Shaping a helical minibinder against a plant B3 domain protein

The surface this binder covers is built mostly from loops, with a few neighboring strand residues. It belongs to a TF-B3 domain-containing protein from Brassicaceae, and it mixes aromatic rings and prolines with acidic and basic side chains.

The target sequence, which may represent a single domain, is: MARTELCRDKPFDPSHPLNIRVKLKASDTGLSNTLTMPKELVEKNLFPWFSKHRCVKLSQHDSVQLVDLFEYDSKITTTLTMKKEKDGNFKFYGWNNILDQRKFKTGDIIGFWWDKFYDRLNFELLSSA

The starting design is a helical minibinder of 85 residues: SRIERRIAQLYAELSELFDRLSPAFREQFRRYLRRAGRSDDPVEYAEAIRDLPPAERARFDRLRSLHHEVQALFLEWRRIRAALA

Here is the predicted structure of the unmutated complex.
């Protein structure tokens, strides 16, 4: 896949810098150690910024990729494992490393934004339940 | 808003310049950003540019300046939004 042209065709929009919004479900705050992100959000808002290699690997159900997550409020970067699940949605494994520090809960809305300069996924709490 | 338009202008310029770089140069710049942090550590800057020819050093400096300005405006934008909440 040609990802370079997609990056040039989708400039950063400062009016929507947190263009991935996830309302945490019980499964996102429980014992699964995972955050689930719908495939539509990932494909629209992350894949255009990913390298060809990462996109190819993440299009395969059995492959994983390391992704750095950066939280604005804590300034902590945590490396998680990203994988496409059998239902086509994506999971970030290692999520409880973040939950142990930030105490996010079911119903919280978190905004995510890809940062191509740092090659990382930035996020912040937008709304507390 | 005025700050959002300013961010958009500078981000577009920064992004275009960044996208024209070789993969090796992009990685050099990313490594600098990660190591220097928000302090703009002069030791990290000196390390990042040590082996760059003058033309590449000039491009590095422009990237650094644009990125710093975009980051500063983005932090200000976040402060304004937080104050309106």

The binder's first helix runs from target F12 and P14 to a loop carrying K116, F117 and Y118. Helices 2 and 4 also meet that loop, and helix 4 goes on to reach target Y72, W113 and the acidic pair D73 and E124. Each candidate is compared with the parent sequence, meaning the best design so far. All structures and binding effects here are computed, and confirming them would take experiments.

The first candidate carries L33V in helix 2, where the leucine rests against target F117 and Y118. The mutation is predicted to impair binding severely. No reliable bound arrangement emerges, so the reason is a guess: valine may be too short to reach the rings, and it is less comfortable in a helix.

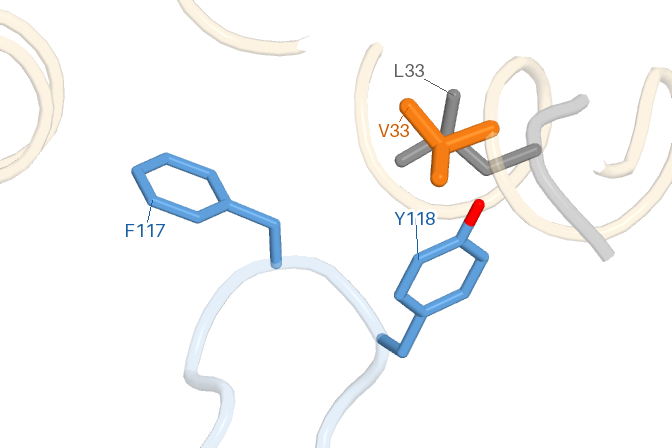
L33V beside target F117 and Y118, with the old side chain in gray, the new one in orange and target residues in blue. Each close-up shows one of several predicted models, with close polar atoms joined by dashes; the text goes by what most predictions agree on, which may be fewer bonds.

Near the start of helix 1, E4R replaces a glutamate that only grazes target P14. This is expected to enhance affinity, and R4 enters the parent sequence. The arginine lies against target S15, binder Y11 picks up target P14, and binder R38 no longer sits close to the like-charged target K75. Removing a negative charge near the loop that bears target D13 may also help.

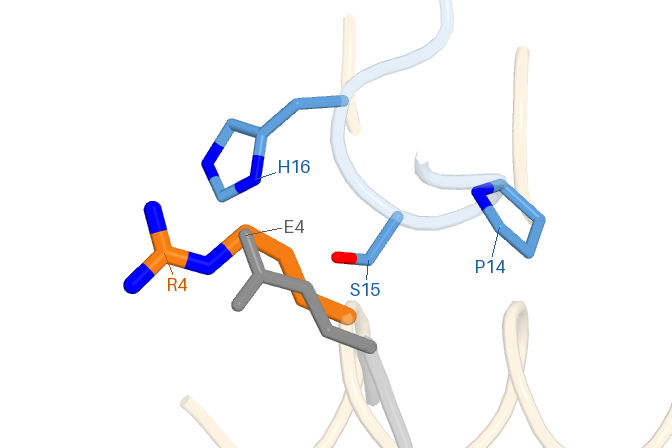
E4R with target P14, S15 and H16.

L14I alters a helix 1 leucine that contacts target F117. Predicted affinity falls steeply, and the binder can no longer be placed with confidence. The two side chains are the same size, so shape is the likely issue: isoleucine branches next to the backbone and may fit the ring poorly.

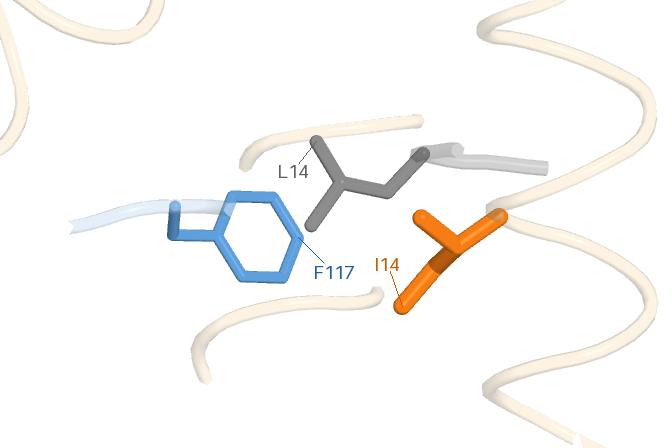
L14I next to target F117.

L33H puts a histidine in place of the leucine lying against target F117 and Y118. It is expected to reduce affinity greatly, again without a dependable model of the complex. With both a smaller hydrophobic residue and a polar ring faring badly, this site seems to need leucine's reach and nonpolar character together.

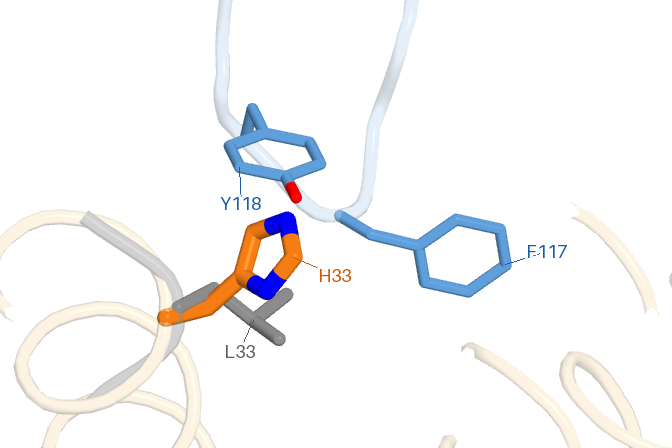
L33H, overlaid on the earlier design's pose, with target F117 and Y118.

The next candidate pairs R78K with R81M in helix 4. Binder R78 leans on target Y72 and forms salt bridges with D73 and E124, while binder R81 also pairs with E124. Together the mutations are predicted to impair binding. K78 keeps only the E124 bridge, and M81 makes no lasting contact. Binder Q71 gains a hydrogen bond to target Y72, but binder Y11 loses P14 and R38 again approaches target K75. Weaker charge pairing with the acidic patch is a plausible cause, though neither mutation can be blamed alone.

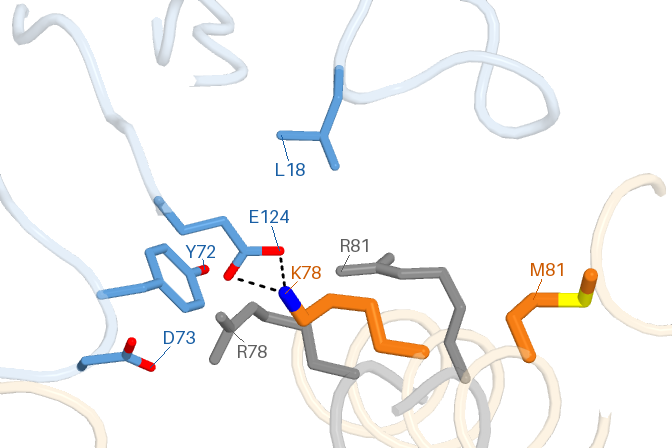
R78K and R81M with target L18, Y72, D73 and E124.

Back in helix 1, A8R replaces an alanine that just brushes target P14 and S15. Binding is predicted to improve, and R8 joins R4 in the parent sequence. The arginine forms a salt bridge with target D13, lies along P14 and hydrogen bonds to S15. Binder I7 also gains P14, although a bridge between binder R34 and target D119 is lost. The long, positive side chain apparently reaches polar partners that alanine cannot.

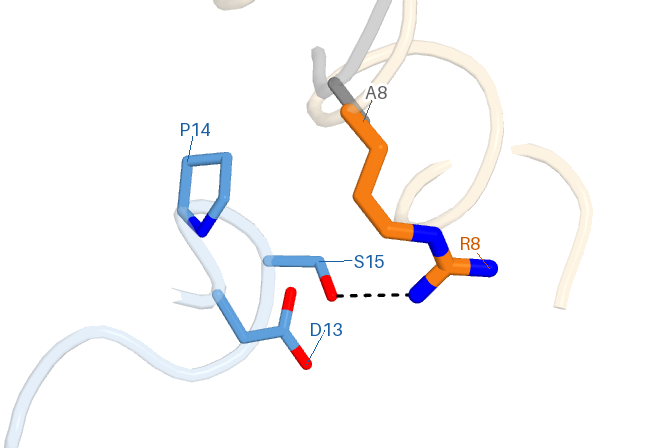
A8R with target D13, P14 and S15.

R8G removes that side chain, which engages target D13, P14 and S15. The change is expected to reduce affinity. Glycine retains only a faint touch on P14, and binder I7 loses target S15. This supports the value of the arginine's contacts, though glycine's flexibility may also loosen the helix.

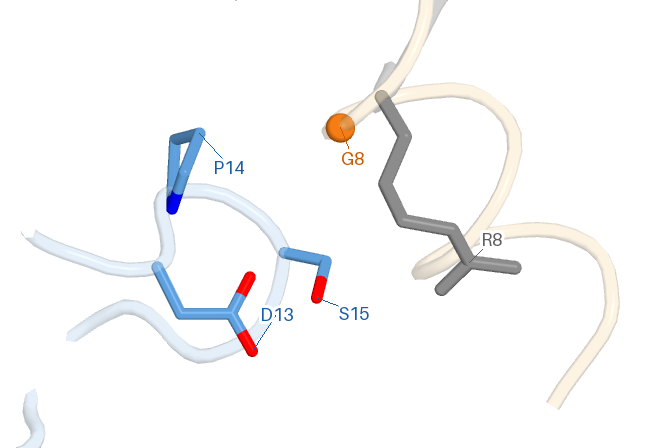
R8G beside target D13, P14 and S15.

Another candidate combines R4A and L14I. In the parent sequence, R4 rests on target S15 and H16 and hydrogen bonds to the histidine, while L14 meets target F117. The pair is predicted to impair binding badly. The binder shifts, bringing A4 and I7 onto target P17 and breaking the bridge from R8 to target D13, although I14 still reaches F117. Since L14I was damaging alone, this says little about alanine at position 4.

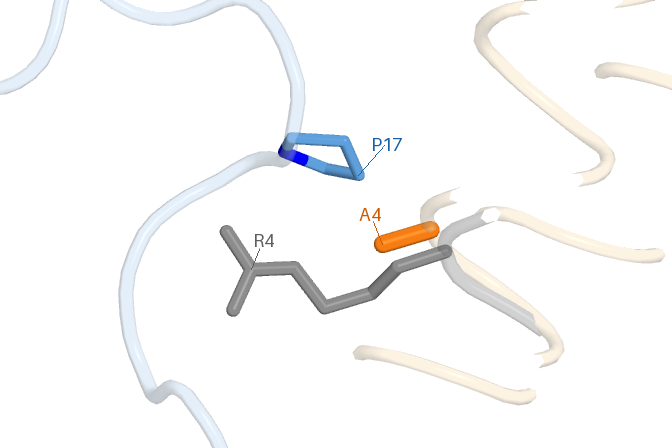
R4A near target P17, with the old binder superimposed on the new pose.

R8L and F18V arrive together, changing the arginine on target D13, P14 and S15 and a helix 1 phenylalanine that covers target K116 and F117. A large reduction in affinity is expected, and no trustworthy placement is found. Leucine cannot make arginine's polar contacts and valine offers much less surface than phenylalanine, so either or both could be responsible.

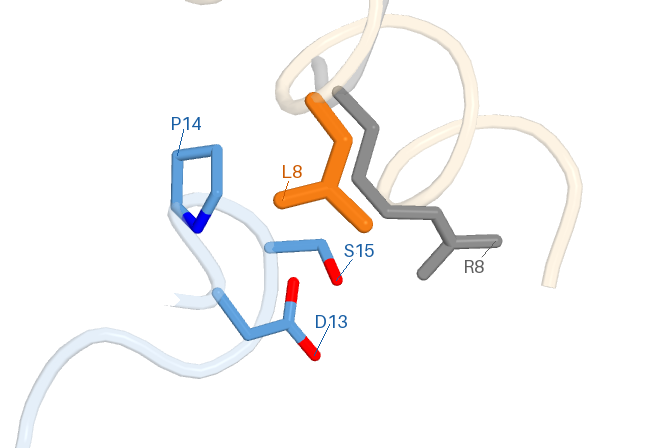
R8L, overlaid on the earlier design's pose, with target D13, P14 and S15.

Next come S15D and R30N. The binder's own S15 hydrogen bonds to target K116, while R30 in helix 2 bonds to the backbone of target K116 and F117 and touches D119. These mutations are predicted to impair binding sharply. In a shifted complex, D15 lies against target F117 and N30 bonds to the backbone of Y118, while binder R4 lets go of target H16. The original hydrogen bonds may help hold the binder in register, but their separate roles are unresolved.

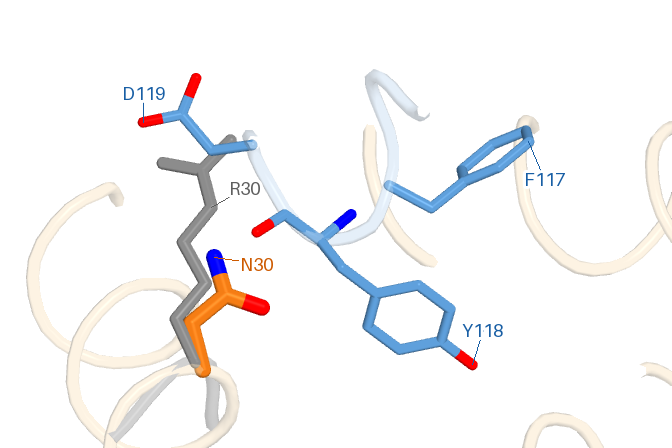
R30N with target F117, Y118 and D119, the old binder superimposed on the new pose.

R4Y puts an aromatic ring where arginine contacts target S15 and H16. It is expected to reduce affinity substantially. Tyrosine keeps S15 but loses H16, and binder I7 and R8 both lose their hold on target S15, while binder L75 gains target Y72. The rigid ring may disturb how its neighbors settle on the loop.

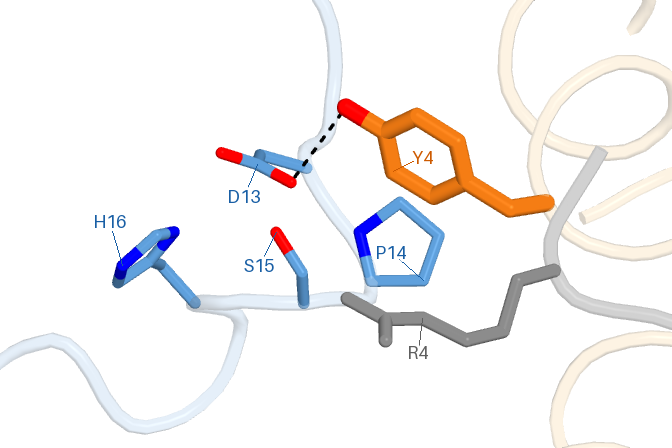
R4Y with target D13, P14, S15 and H16.

R4D changes the same arginine on target S15 and H16, this time alongside R20M at a helix 1 position with no stable target contact. The prediction is for strongly impaired binding. D4 only skims target P14 and S15, M20 stays uninvolved, and binder I7 loses target S15. An acid near target D13 may be unfavorable, consistent with E4R, though a cost from R20M cannot be excluded.

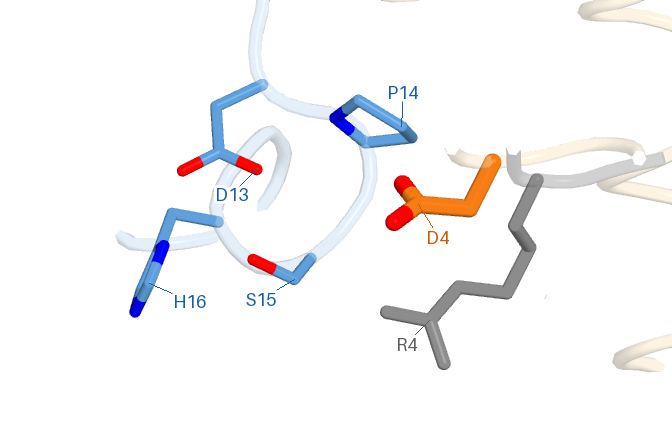
R4D beside target D13, P14, S15 and H16.

In helix 4, W77Y replaces a tryptophan in light contact with target S15 and H16. Predicted affinity is essentially unchanged, and the parent sequence keeps W77. Tyrosine also grazes S15, while binder R4 trades its hydrogen bond to H16 for interactions with target D13 and S15. This peripheral site seems to accept either ring.

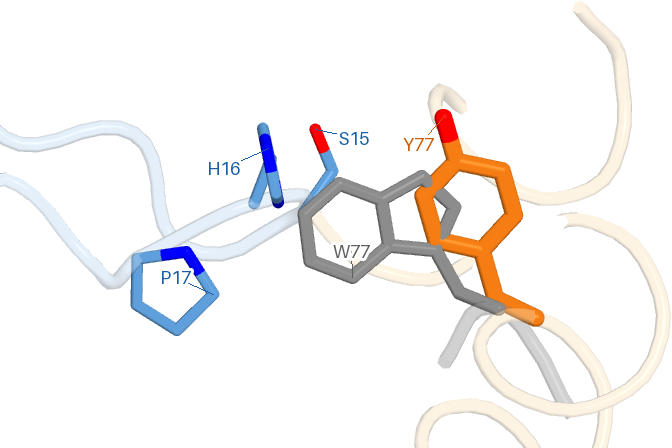
W77Y with target S15, H16 and P17.

R30E reverses the charge of the residue that bonds to the backbone of target K116 and F117 and rests on D119. The mutation is predicted to impair binding. Glutamate touches target Y118 and D119, but it cannot donate those hydrogen bonds and it brings a negative charge close to D119. Both effects probably contribute.

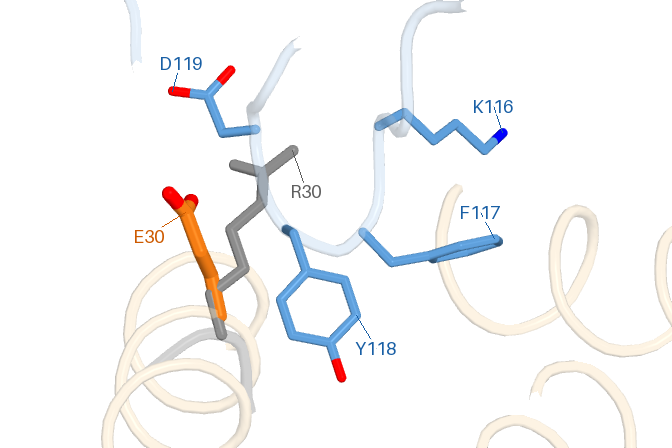
R30E with target K116, F117, Y118 and D119.

R4T and F74M change the arginine on target S15 and H16 and a helix 4 phenylalanine that now sits against target P14 and W113. The combination is expected to enhance affinity, and both mutations pass into the parent sequence. T4 keeps only the S15 contact, while M74 retains P14 and W113 and adds P17. Flexible methionine may fit this hydrophobic patch better, and compact threonine may leave its neighbors undisturbed, but neither is tested alone.

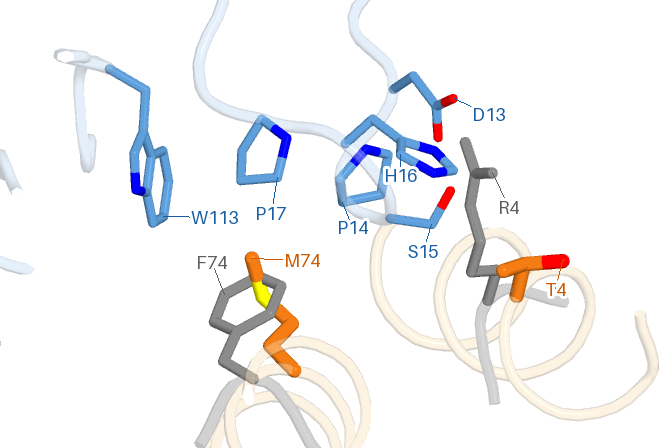
F74M and R4T with target D13, P14, S15, H16, P17 and W113.

R78K is then tried by itself, replacing the arginine that lies against target Y72 and bridges D73 and E124. It is expected to leave affinity about the same, so R78 stays. Lysine holds only the E124 bridge, and binder M74 loses target P14. The contacts do not explain why these losses cost so little. The result hints that R81M mattered in the earlier pair, although the parent sequence has changed since.

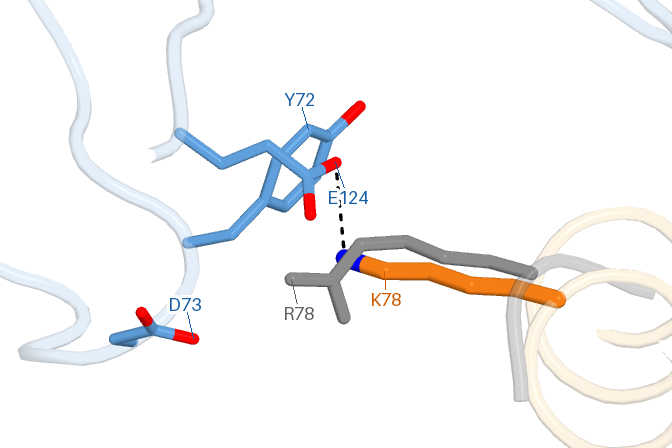
R78K with target Y72, D73 and E124.

The best design overall carries E4T, A8R and F74M relative to the start. It is predicted to bind far better than the starting design, and its interface is modelled with confidence.

Its sequence is: SRITRRIRQLYAELSELFDRLSPAFREQFRRYLRRAGRSDDPVEYAEAIRDLPPAERARFDRLRSLHHEVQALMLEWRRIRAALA

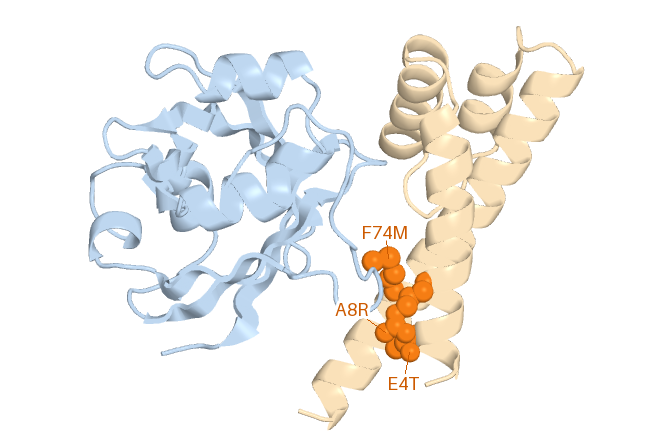
The final complex, with the target in pale blue, the binder in pale orange and side chains that differ from the start as orange spheres.

The predictions favor a close hydrophobic fit around target F117 and Y118, supplied by binder Y11, L14, F18, L33 and H67. Leucine is preferred at positions 14 and 33, where even conservative mutations are costly. Around this core, they favor keeping binder S15 and D19 against target K116, and an arginine at position 30 to bond with the loop's backbone.

Along the target loop from D13 to P17, the favored residues are arginine at binder position 8 and the combination of threonine at 4 with methionine at 74. Helix 4 does best with positive charge facing target E124, with either arginine or lysine serving at 78, and position 77 accepts tryptophan or tyrosine. The changes to avoid, by these predictions, are an acid at position 30 and probably at 4, tyrosine at 4, loss of the arginine at 8, and beta-branched or polar replacements for the leucines against target F117.